A binder for this site on YhcF, a GntR-family DNA-binding transcriptional regulator from Oceanotoga, faces a mixed chemical problem. The surface is mostly helical, with aromatic and aliphatic side chains set among acids and bases, so greasy groups have to be covered while the neighbouring charges find partners or stay in water. The binder is a 64-residue miniprotein that presents two helices to this surface. Nothing here is measured: all structures and all changes in binding come from a model.

Target sequence: MIKIKINYSSNTPLFIQIAQAIEDDIISGIYKEDEMIISTTQLSKLLNINPTTAVKAVGLLNEENILYKKRGVGMFVSKGALEIIMEKRKNEFFNKKVKEFLDEAFKIGLNTNQIIEILRKESENRK

Starting binder: SSPLERLLQSVEDLRKDIRIFLAYGNFSPEQRKSLRFLGRALRAFAKELRRQIRAEKAAEAAAQ

The first mutant is D17->E, in binder helix 1, where the aspartate lies against target F93 and K97 and forms a salt bridge with the lysine. Computed binding goes down sharply, and the starting design remains the running best. The model cannot place the mutant with confidence. Since the charge is unchanged, the likely trouble is that an extra methylene does not fit here.

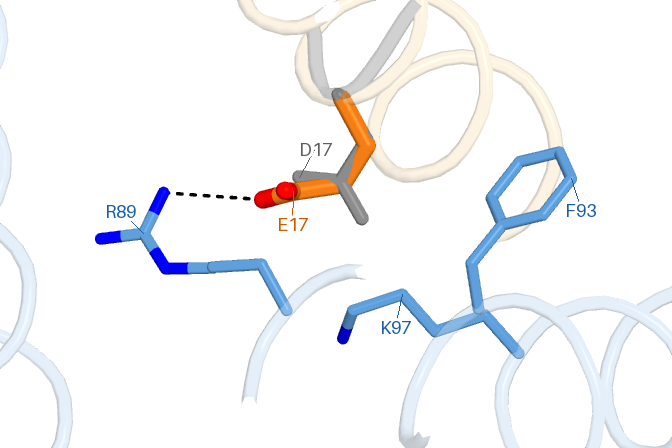
Binder swap D17->E near target R89, F93 and K97, with the old side chain in gray, the new one in orange and target residues in blue. Each close-up shows one of several predicted models, with close polar atoms joined by dashes; the text goes by what most predictions agree on, which may be fewer bonds.

S10->K, also in helix 1, replaces a serine that touches only target F101. Computed binding goes up, and this mutant becomes the running best. The lysine lies along target E100, F101 and E104 and forms a salt bridge with E100, while binder D17 loses its packing against target K97. Lysine probably suits the spot because its carbon chain can cover the ring while its amine reaches an acid.

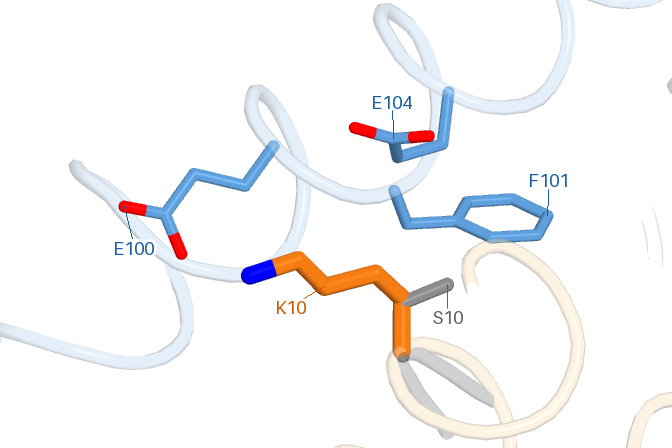
Binder swap S10->K beside target E100, F101 and E104.

In helix 2, A44->G removes a methyl group that rests on target E122. The swap raises computed binding and is carried forward with K10. The glycine hardly grazes E122, so no new contact explains the gain. Perhaps the methyl was crowding the target helix.

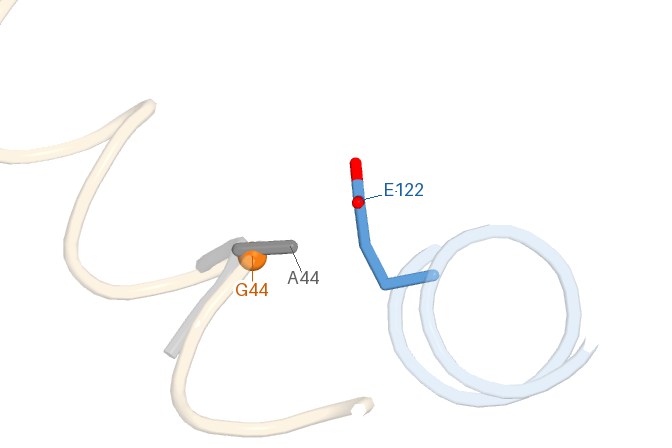
Binder swap A44->G opposite target E122.

F37->Y adds a hydroxyl to a helix 2 ring that sits against target S123. Computed binding holds level, so F37 stays. The tyrosine touches the same serine, and its hydroxyl appears to find no partner on the target.

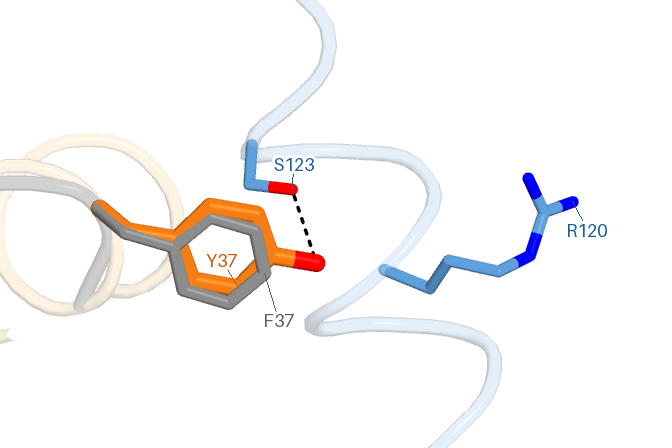
Binder swap F37->Y near target R120 and S123.

K47->R changes a helix 2 lysine that has no lasting contact with the target. There is no real change in computed binding, and the lysine is kept. The arginine does form a salt bridge with target E122, but an ion pair at an exposed edge may gain little over the same charges in water.

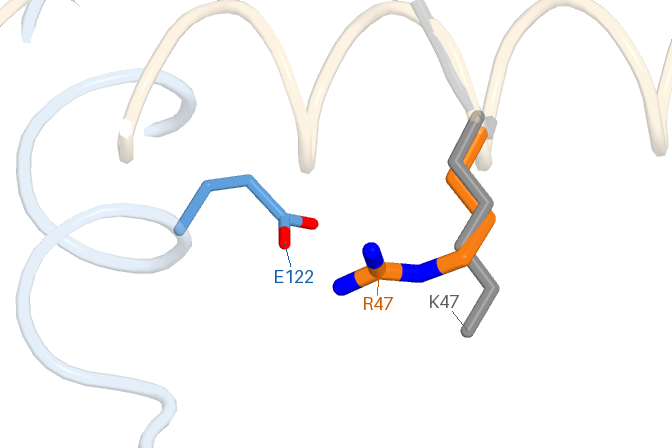
Binder swap K47->R near target E122.

Back in helix 1, F21->L replaces a ring that lies among target M86, R89, K90 and F93. Computed binding drops, and the swap is discarded. Leucine reaches only K90 and F93. Binder Y24 picks up target M86 but loses S28, and binder I20 loses target I27. The smaller side chain seems unable to span this patch, and its neighbours shift.

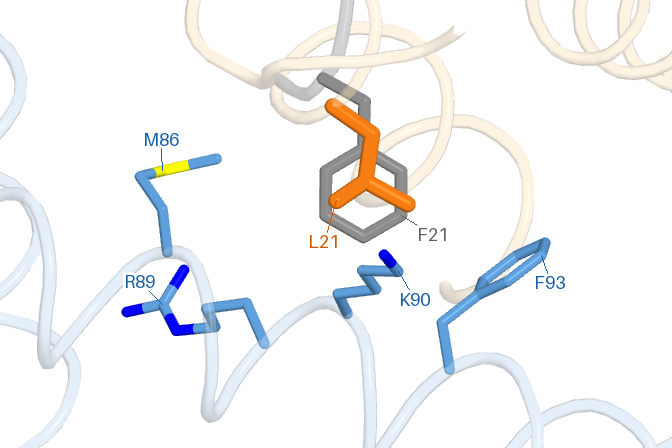
Binder swap F21->L among target M86, R89, K90 and F93.

The next mutant is L7->Y. This helix 1 leucine nestles among target F101, E104, A105 and I108. The result is a large fall in computed binding, and L7 is retained. No reliable bound arrangement emerges, which suggests that a long, rigid phenol is a poor match for a hollow that accommodates leucine.

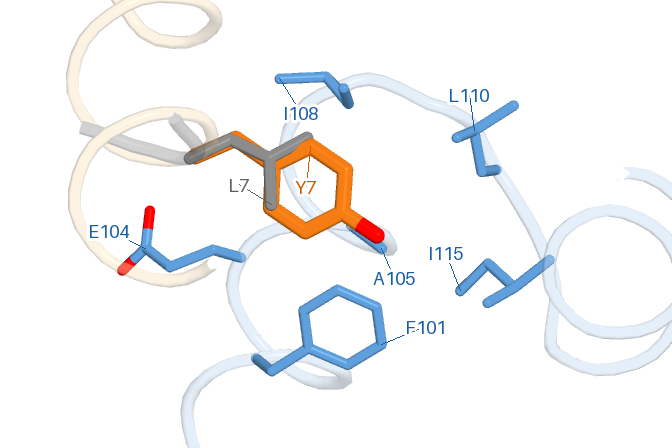
Binder swap L7->Y with target F101, E104, A105, I108, L110 and I115.

Y24->K puts a flexible cation in place of a helix 1 ring that leans on target I27 and S28. Computed binding goes down, leaving the running best as it is. The lysine hydrogen-bonds to the backbone of target I27 and touches I27 and M86, but no longer S28. These contacts apparently do not make up for a flat aromatic face.

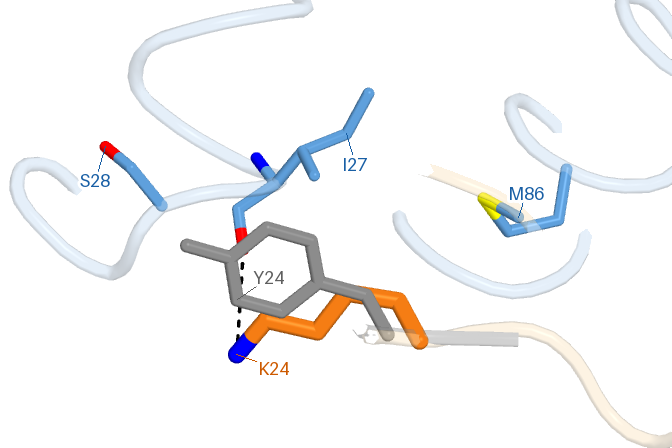
Binder swap Y24->K near target I27, S28 and M86.

F21->I returns to the ring that contacts target M86, R89, K90 and F93. Here computed binding falls steeply, further than with leucine, and F21 stays. The model finds no convincing placement for the binder. Both aliphatic replacements lack the ring's reach, and isoleucine's branch next to the backbone may fit the helix and the patch even less well.

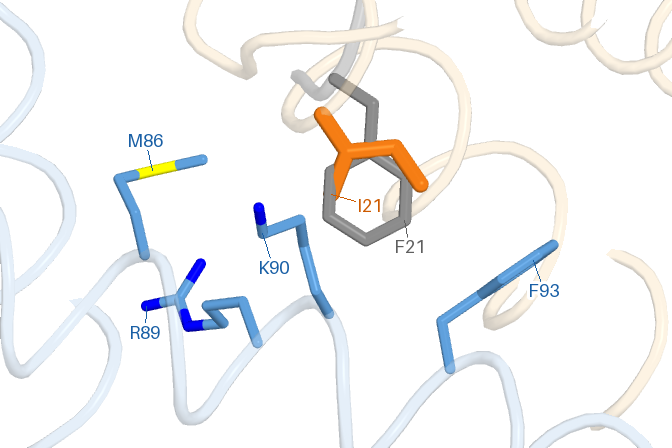
Binder swap F21->I among target M86, R89, K90 and F93.

A41->G takes a methyl off helix 2, where the alanine touches target L119 and S123 in the running best. Up goes computed binding, and G41 joins K10 and G44. The glycine only brushes target L119, E122 and S123, but its neighbours do more: binder F37 gains target R120 and E124, and binder R40 gains a hydrogen bond to S123. Removing the methyl probably lets the two helices settle closer together.

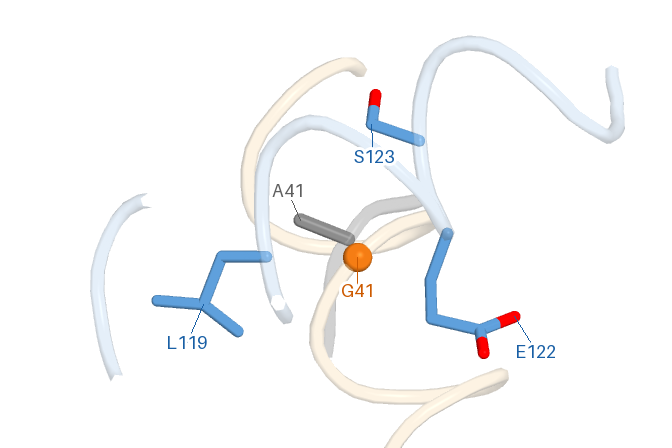
Binder swap A41->G facing target L119, E122 and S123.

R40->Y changes the adjacent arginine, which now hydrogen-bonds to the backbone of target S123 and R126 and to the S123 side chain, and lies against S123 and K127. Computed binding is essentially unmoved, so R40 remains. Tyrosine rests on target S123 and R126 without those hydrogen bonds. Ring packing may offset their loss, or they may be worth little so near the target's chain end.

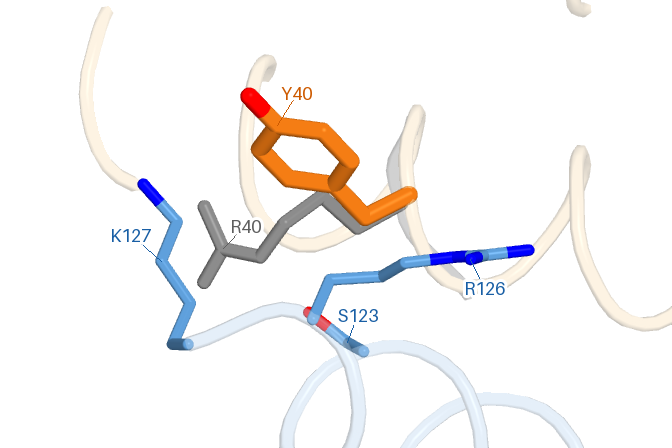
Binder swap R40->Y near target S123, R126 and K127.

L14->W alters the middle of helix 1, where leucine is surrounded by target F93, K97, V98 and F101. The mutant shows a large loss of computed binding and is set aside. Its position on the target is uncertain in the model. The indole is most likely too big for the space between the two target phenylalanines.

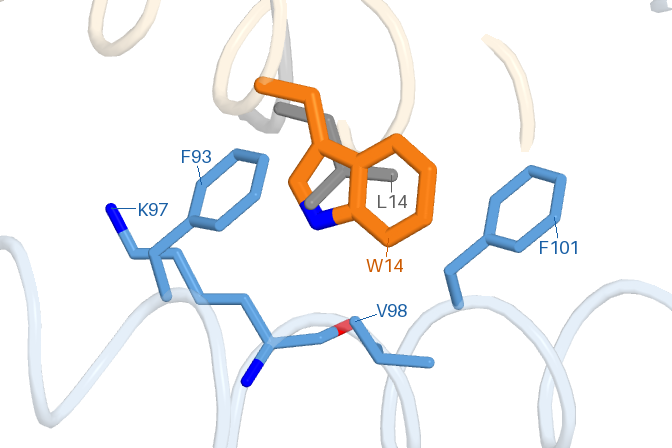
Binder swap L14->W among target F93, K97, V98 and F101.

Y24->F removes the hydroxyl from the ring on target I27 and S28. Computed binding stays about where it was, and Y24 is kept. Phenylalanine makes the same contacts. Taken with the lysine mutant, this suggests that the ring matters and the hydroxyl is dispensable.

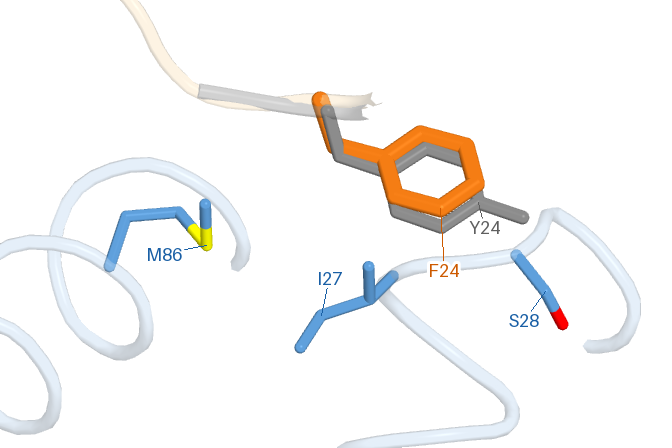
Binder swap Y24->F near target I27, S28 and M86.

G41->H places an imidazole where the binder's glycine skims target L119, E122 and S123. Computed binding goes down a long way, and the glycine stays. Histidine hydrogen-bonds to the backbone of target L119 and S123 and touches L119 and E122. However, binder F37 loses target R120 and E124, along with its backbone hydrogen bond to S123. Glycine ranks above both alanine and histidine, consistent with any side chain here propping the helices apart.

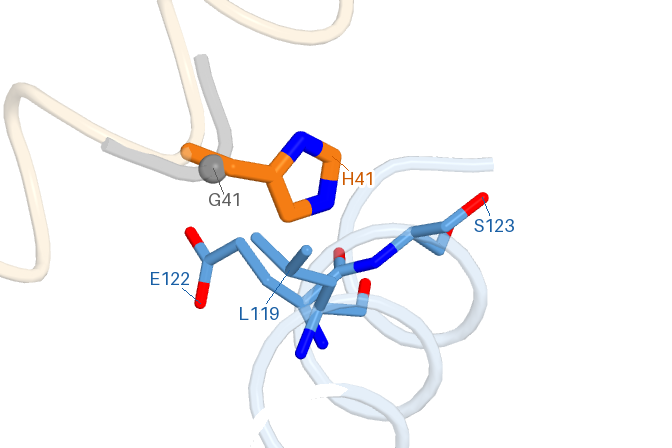
Binder swap G41->H facing target L119, E122 and S123.

L7->A shortens the leucine that contacts target F101, E104, A105 and I108. This lowers computed binding and is not carried forward. Alanine keeps only E104 and I108. Elsewhere, binder L4 reaches target I108, binder F45 reaches target L110, and the G41 backbone hydrogen-bonds to target S123, while R40 loses a hydrogen bond to that serine. The hollow seems to need filling: alanine is too small for it, as tyrosine appears too large.

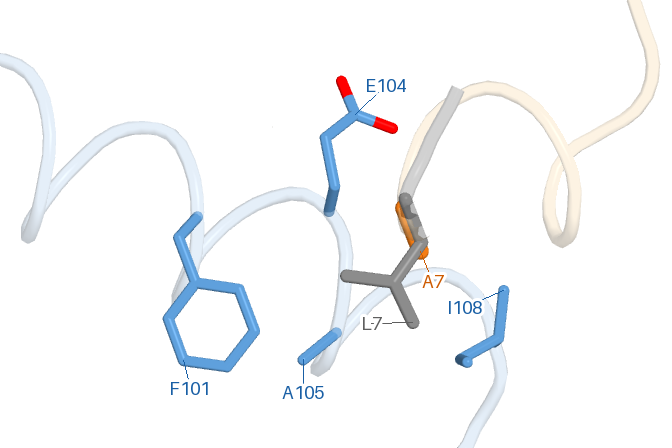
Binder swap L7->A among target F101, E104, A105 and I108.

I18->W enlarges a helix 1 residue whose only target contact is F93. Computed binding drops heavily, and the running best is unchanged. Tryptophan still touches F93, and the binder's G41 backbone gains a hydrogen bond to target S123. But binder F27 loses target K90, F37 loses target R120, and R40 loses a hydrogen bond to S123. Such scattered losses suggest that the bulky ring disturbs how the whole binder sits.

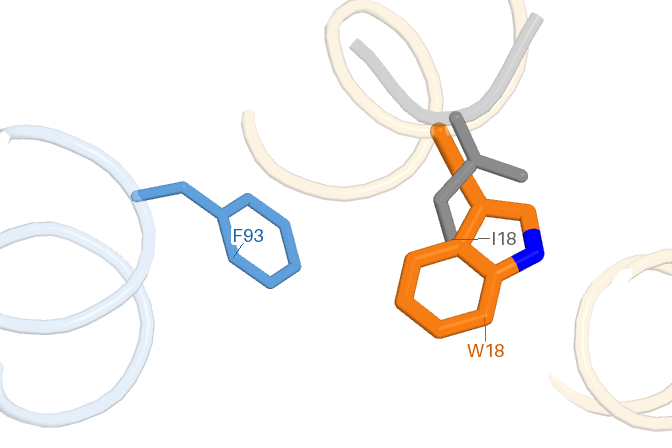
Binder swap I18->W beside target F93.

The best design overall carries S10->K, A44->G and A41->G. Its computed binding is far above that of the start, and its interface is predicted with confidence.

Final binder: SSPLERLLQKVEDLRKDIRIFLAYGNFSPEQRKSLRFLGRGLRGFAKELRRQIRAEKAAEAAAQ

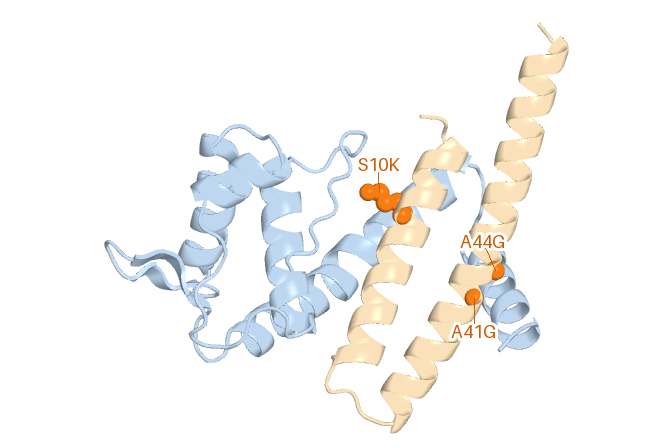
The final complex, with the target in pale blue, the binder in pale orange and the side chains that differ from the start as orange spheres.

The predictions favor a closely fitted hydrophobic stripe along binder helix 1, centred on target F93 and F101: leucine at 7 and 14, isoleucine at 18 and phenylalanine at 21. An aromatic ring at binder position 24, with or without a hydroxyl, covers target I27 and S28. Beside this stripe, they favor binder lysine 10 to reach target E100 and a short aspartate at 17 to pair with target K97. On helix 2 they favor glycine at 41 and 44, opposite the target stretch from L119 to S123, while binder positions 37, 40 and 47 tolerate the alternatives tried.

The changes predicted to weaken binding are large rings at binder positions 7, 14, 18 or 41, a longer acid at 17, alanine at 7, and loss of the ring at 21 or 24. In these models, an added hydrogen bond or salt bridge is no guarantee of a gain, and a good steric fit appears to count for more.